# Side-chain changes in a minibinder against NusB

The target was the transcription antitermination protein NusB from Gammaproteobacteria.

Target sequence: MSETQPAQPTASQRHRAREAIIQALYQWELSGYPLTQVVAMFRADHDLKRADTAFFHDALSAIDLNHDTLVDALKPYLSREFAELTPIERNILLLGAYELSYRIDIPFRVVISEAVALSKKFGATDGHKFVNGVLDQLAVKARAIEVQAHGSRERV

Starting binder sequence: MFLIKKVAAKYPDVKDFLFADFRELKKLVEEMKAAGKSQKETLKVFHSEFKMYFKIFEEMNAQ

Backbone model:
Amino acid sequence: MSETQPAQPTASQRHRAREAIIQALYQWELSGYPLTQVVAMFRADHDLKRADTAFFHDALSAIDLNHDTLVDALKPYLSREFAELTPIERNILLLGAYELSYRIDIPFRVVISEAVALSKKFGATDGHKFVNGVLDQLAVKARAIEVQAHGSRERV
Amino acid sequence: MFLIKKVAAKYPDVKDFLFADFRELKKLVEEMKAAGKSQKETLKVFHSEFKMYFKIFEEMNAQ
């Protein structure tokens, strides 16, 4: 019991964790190996340097545990089957759905803007528009009160 | 030579590349498993392949 409470993560640390989560989900789906082995590779290769490590672990565990629920939450807003999306878009949508549903401490606009940034970095040219549209719609349902209140405060 | 570079040369469209890269890497996973490679060896190859993916994708978007 040597440690005080951890400091609040920075936006940069959280963003790096999101990038690592997308890569870990891809490798996990690809390999079929246990998540713990994928995570161990990230730790050994220092991929979590300057990242919010707690968020990385918590998100991956929650996506694993709640996978079907998260897919079901996304389905009404998809124009095609979830499995027919690119692997990168699927994983970005899973992360976004997790954050909207389970991380009320993260503002919905931050969740969406980060998912769009991930899509621009890892995904196809116009994939970020699809990701934005899907998560905007999910947020209206999953974060209804926050979405309405945010519009009243005038935002950019 | 990285598998992803061969795939990128064959599939210059990013969406086609994303589907093709996953498919070819999955095939490589199955070949390595059939050859008796360990989980650690297999994950190391894909980890380095995915880091190369990141570099290639940044180059494609820098234009």

All structures and binding effects here are computed estimates that only experiments could confirm.

## 1. Mutant F22E

Binder Phe22, in helix 2, lay against target Tyr26, Glu29, Leu30 and Pro87. Following F22E, the binder was predicted to bind about as tightly as the starting design, which remained the baseline. Glutamate kept the Leu30 and Pro87 contacts and formed a salt bridge with target Arg90, which may have offset the lost aromatic packing.

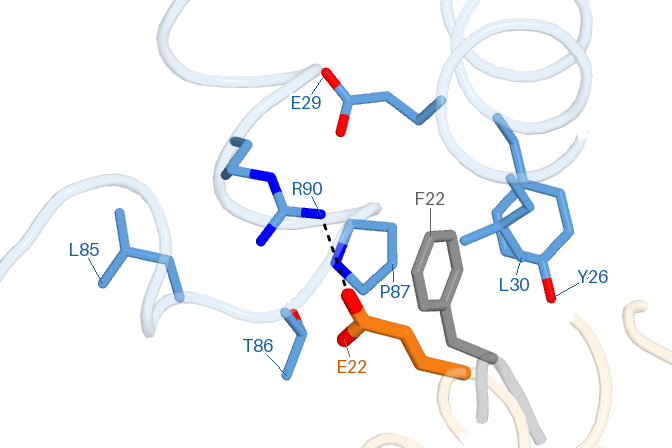
F22E, with the old side chain in gray, the new one in orange, and target residues including Leu30, Pro87 and Arg90 in blue. Throughout, dashed lines are the polar contacts of just the one model drawn; some don't hold up in repeat predictions, and the text doesn't count them.

## 2. Mutant E58W

Binder Glu58, in helix 3, only grazed target Lys121. E58W was likely a setback for predicted binding and was dropped. The mutant could not be placed reliably on the target, leaving the cause uncertain, though a bulky indole may suit the nearby lysine less than a carboxylate does.

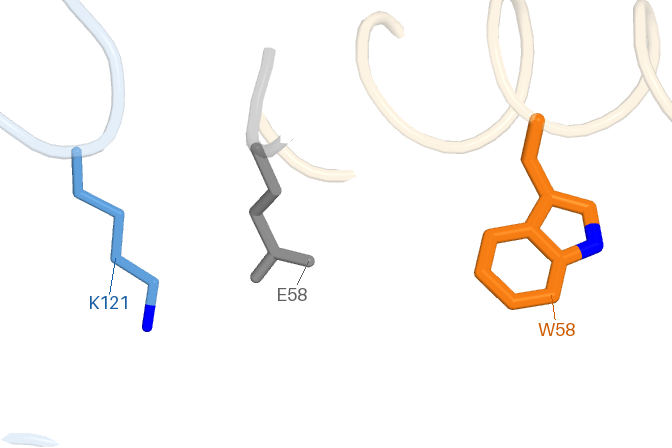
E58W near target Lys121, with the mutant laid onto the earlier design's pose.

## 3. Mutant F57L

Binder Phe57, in helix 3, rested on target Lys121 and Phe122. The predicted binding outcome for F57L, compared with the baseline, was a gain, and the change was kept. Leucine touched target Ile88 and Phe122, while binder Phe54 reached Ile88 and binder Glu58 formed a salt bridge with Lys121. The smaller side chain may have let helix 3 settle more favorably, although helix 2 lost some contacts.

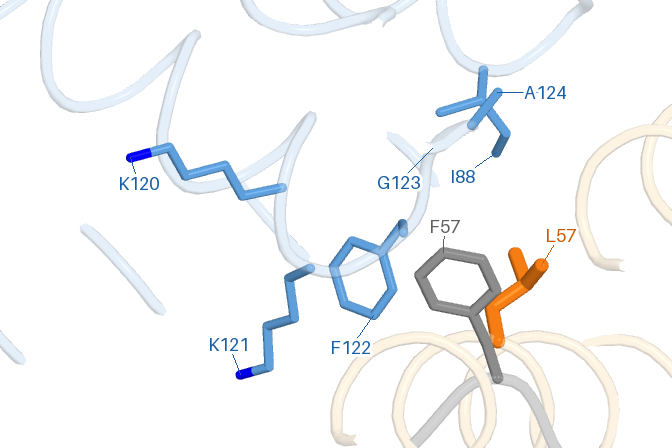
F57L beside target Ile88, Lys121 and Phe122.

## 4. Mutant F22L/Q39L

Binder Phe22 touched target Tyr26, Leu30 and Pro87, and binder Gln39, in helix 3, touched target Tyr33. Against the baseline, F22L with Q39L was predicted to lose heavily on binding, and neither was kept. No dependable bound arrangement emerged, and the loss could not be assigned to either change alone.

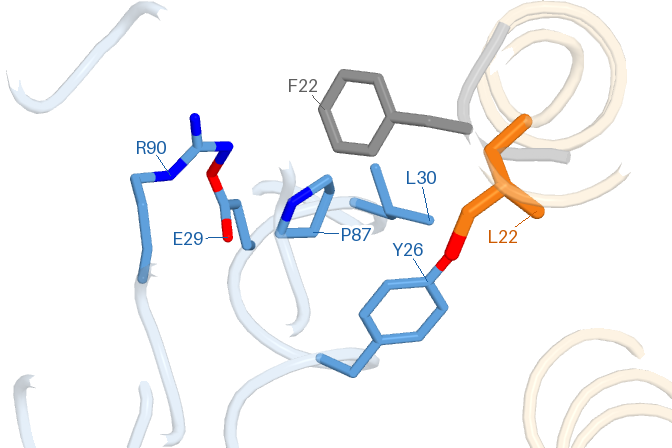
F22L with target Tyr26, Leu30 and Pro87.

## 5. Mutant F22Y

F22Y added a hydroxyl to the binder ring lying on target Tyr26, Leu30 and Pro87. Per the model, it probably did not alter affinity, and the baseline stood. Tyrosine preserved those contacts and also reached target Glu29, suggesting that the hydroxyl was accommodated but contributed little.

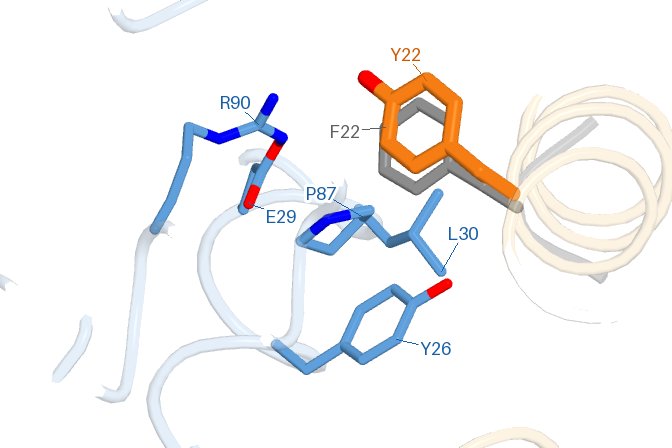
F22Y among target Tyr26, Glu29, Leu30 and Pro87.

## 6. Mutant K26V

Binder Lys26, in helix 2, leaned on target Leu30. In the K26V mutant, the computed association was stronger than in the baseline, and the change was carried forward. Valine itself made no persistent target contact. Elsewhere, binder Leu18 gained target Ile88 and binder Phe54 gained target Tyr26, while binder Phe22 lost some packing. The benefit may have come indirectly, through a reseating of the helices.

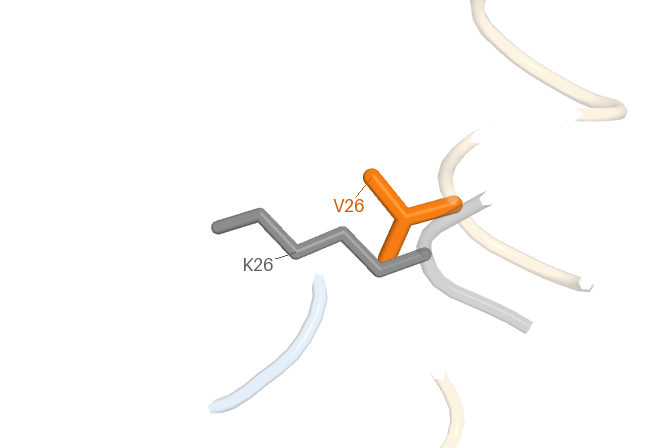
K26V, with the old binder laid onto the new pose and no target residue near enough to draw.

## 7. Mutant F46L/F50A

In binder helix 3, Phe46 touched target Leu30 and Ser31, and Phe50 touched target Tyr26, Gln27 and Leu30. Following F46L and F50A, the binder was expected to bind more tightly, and both joined the baseline. Leucine met target Gln27, Leu30 and Ser31, while alanine still reached Tyr26 and Gln27. Two rings a helical turn apart may have crowded this target helix, although neither change was tested alone.

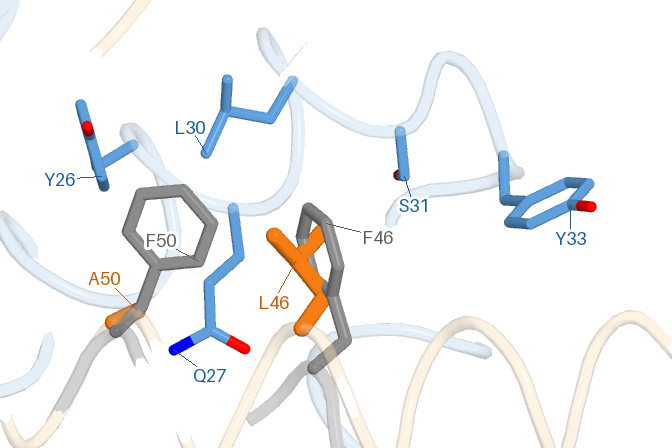
F46L and F50A facing target Tyr26, Gln27, Leu30 and Ser31.

## 8. Mutant E58D

Binder Glu58 now lay against target Lys121. E58D was likely a wash for predicted binding and was not adopted. Aspartate kept the contact, suggesting that a shorter acid served about equally well beside the positive lysine.

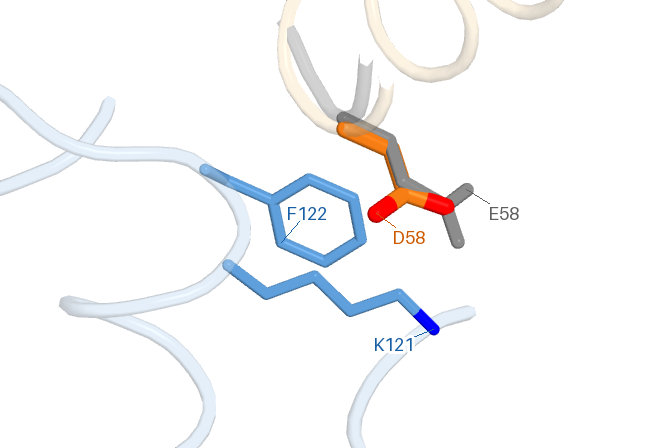
E58D beside target Lys121 and Phe122.

## 9. Mutant F22R/L57V

Binder Phe22 contacted target Tyr26, Glu29, Leu30 and Pro87, and binder Leu57 contacted target Ile88 and Phe122. The computed binding outcome for F22R with L57V was a large loss relative to the baseline, and both were discarded. No trustworthy complex was obtained. Arginine might have been repelled by target Arg90, or valine might have been too short to reach its partners, but the effects were not separated.

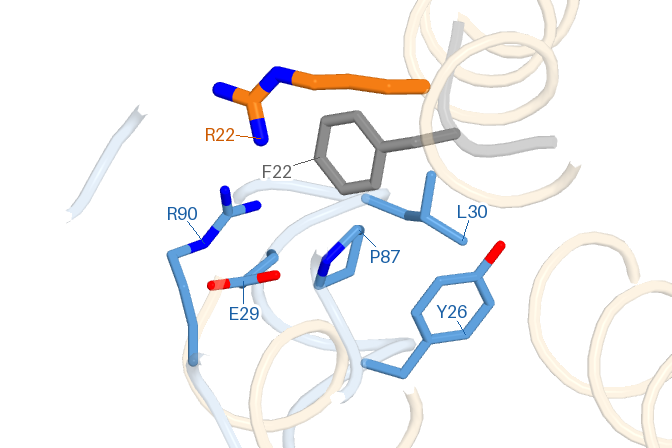
F22R near target Glu29, Pro87 and Arg90, with the mutant laid onto the earlier design's pose.

## 10. Mutant V29L

Binder Val29, in helix 2, only brushed target Leu30 and Ser31. Against the baseline, V29L likely tied on modelled binding, so valine stayed. Leucine made fuller contact with both residues, but binder Gln39 lost its hydrogen bond and packing with target Gln37, perhaps cancelling the benefit.

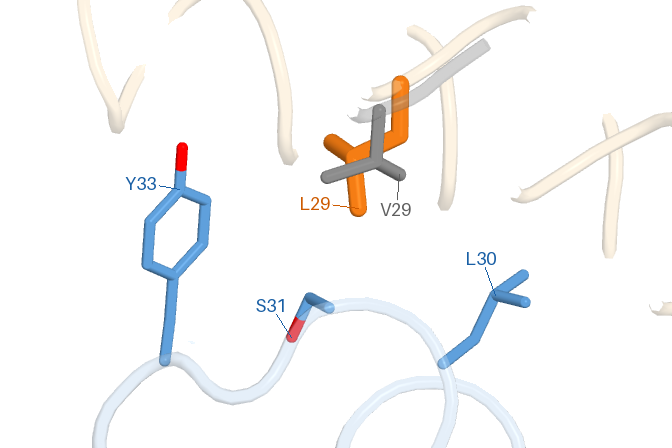
V29L near target Leu30, Ser31 and Tyr33.

## 11. Mutant D21F/T42W

Binder Asp21, in helix 2, hydrogen-bonded to target Tyr26, and binder Thr42, in helix 3, rested on target Tyr33. Per the model, D21F with T42W probably lowered affinity sharply, and the pair was rejected. Phenylalanine lay against Tyr26, while tryptophan met target Ser31 instead of Tyr33. Binder Leu25 lost Tyr26 and binder Lys33 lost its packing on Tyr33, suggesting that one or both large rings displaced their neighbors.

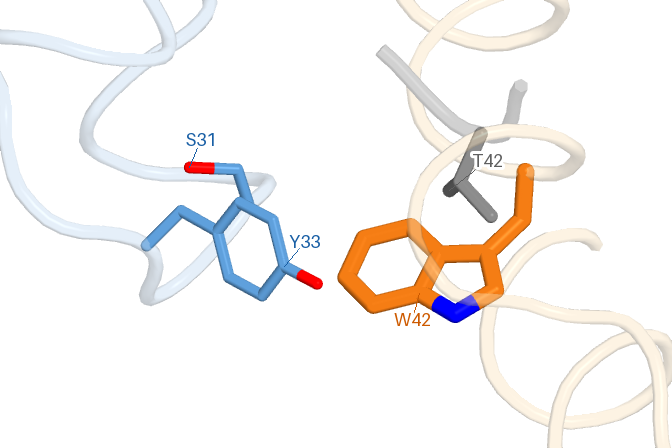
T42W with target Ser31 and Tyr33.

## 12. Mutant F54W

Binder Phe54, in helix 3, nestled among target Ile22, Gln23, Tyr26, Ile88 and Phe122. In the F54W mutant, predicted binding was far weaker than in the baseline, so phenylalanine stayed. Tryptophan found no lasting target contact, the binder shifted, and its Leu57 lost Ile88. This largely hydrophobic pocket was probably too small for an indole.

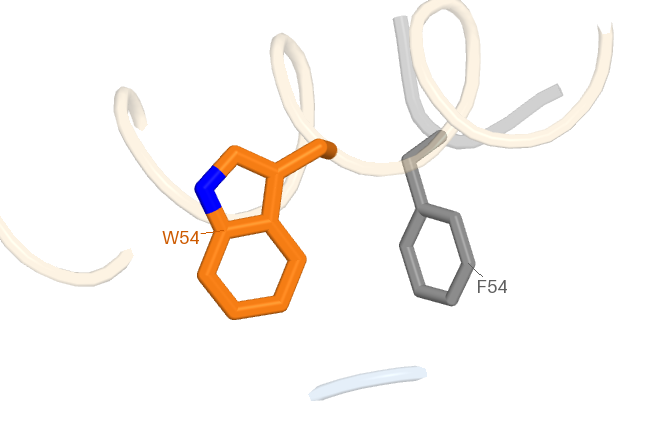
F54W, with the old binder laid onto the new pose and no target residue within drawing range.

## 13. Mutant V26Y/L43Y

Binder Val26 lightly touched target Leu30, and binder Leu43, in helix 3, sat against target Tyr33, Gln37, Val38 and Met41. Following V26Y and L43Y, the binder was predicted to bind less tightly, and neither was retained. The binder's new Tyr26 met Leu30, and its Tyr43 hydrogen-bonded to target Gln27 while touching target Ser31, Tyr33, Val38 and Met41. Although binder Ala50 lost target Tyr26, the contacts did not clearly explain the result or implicate either change.

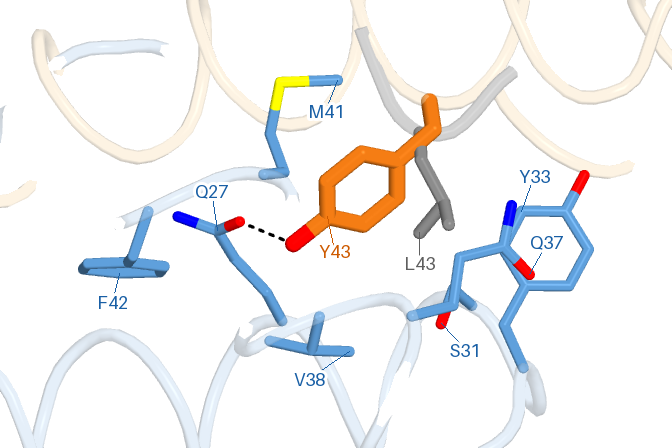
L43Y among target Gln27, Ser31, Tyr33, Val38 and Met41.

## 14. Mutant D21G

D21G removed the binder side chain that hydrogen-bonded to target Tyr26. It was likely an improvement in predicted binding and entered the baseline. Glycine scarcely reached Tyr26, but binder Lys15 gained target Ala124 and binder Val29 gained target Leu30. The hydrogen bond may not have repaid the cost of stripping water from a carboxylate, or the freed space may have eased the fit of helix 2.

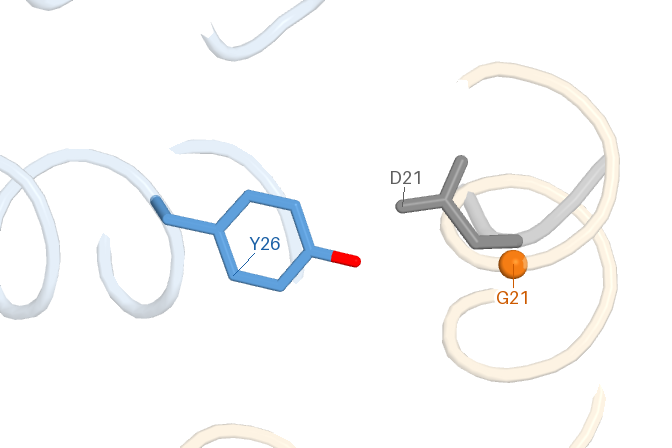
D21G beside target Tyr26.

## 15. Mutant F22W

Binder Phe22 still lay across target Tyr26, Glu29, Leu30 and Pro87. The modelled binding outcome for F22W, set against the baseline, was a wash, and the change was left out. Tryptophan touched the same residues, suggesting that this site had room for a larger ring but did not reward it.

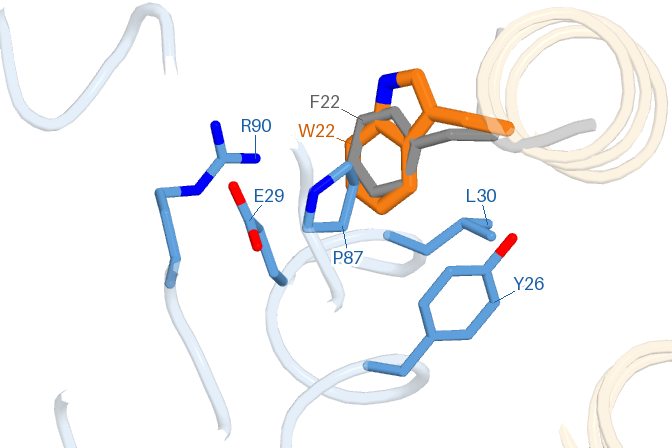
F22W against target Tyr26, Glu29, Leu30 and Pro87.

## 16. Mutant F22Y

F22Y was tried again, now on a baseline whose Phe22 touched target Tyr26, Glu29, Leu30 and Pro87. Against that baseline, it likely tied on computed binding and was not kept. Tyrosine hydrogen-bonded to Glu29 and retained the other contacts. The new bond may merely have replaced bonds to water.

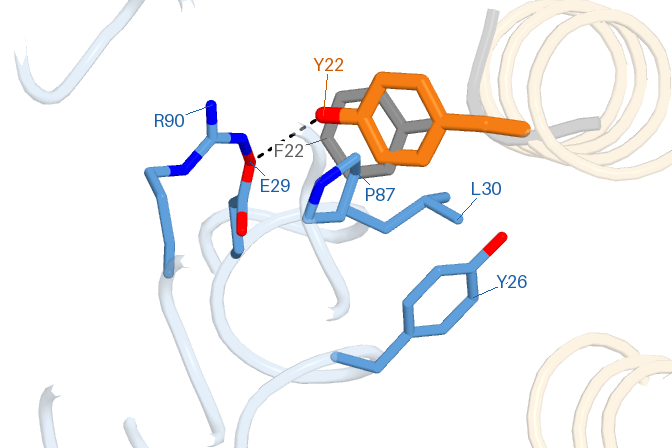
F22Y with target Tyr26, Glu29, Leu30 and Pro87.

## What the predictions favored

The best design carried D21G, K26V, F46L, F50A and F57L. It was predicted to bind far better than the starting design, with a confidently modelled interface.

Final binder sequence: MFLIKKVAAKYPDVKDFLFAGFRELVKLVEEMKAAGKSQKETLKVLHSEAKMYFKILEEMNAQ

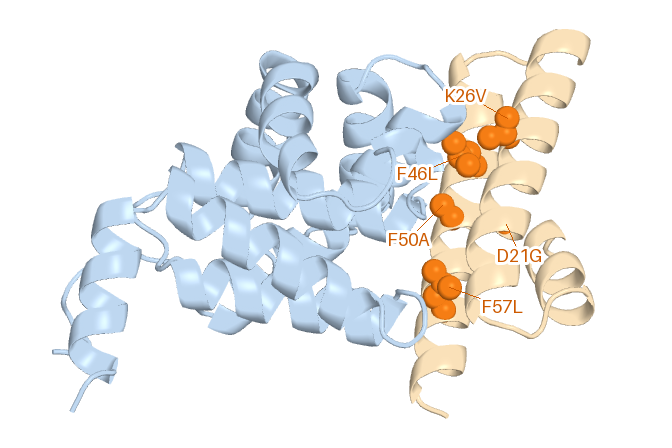
The final complex, with the target pale blue, the binder pale orange and side chains that differ from the start as orange spheres.

The predictions favored a closely fitted, largely hydrophobic face on binder helices 2 and 3. Binder Phe54 suited the pocket lined by target Ile22, Tyr26, Ile88 and Phe122, with leucine preferred to phenylalanine at binder position 57. Binder Leu46 and Ala50 together suited the target helix around Gln27, and binder Leu43 covered target Tyr33, Val38 and Met41. Salt bridges flanked this face, joining binder Lys51 to target Asp45 and Asp47, and binder Glu58 to target Lys121, although aspartate served as well at position 58.

On binder helix 2, the predictions preferred glycine to aspartate at position 21 and valine to lysine at 26. Position 22 accepted phenylalanine, tyrosine, tryptophan or, in the starting design, glutamate.

The main thing to avoid was added bulk, as with tryptophan at 54 or 58 and the pairs D21F/T42W and V26Y/L43Y. F22L/Q39L and F22R/L57V were also strongly disfavored, for unresolved reasons. Every retained change made a side chain smaller, which suggested that this target rewarded fit more than size or extra hydrogen bonds.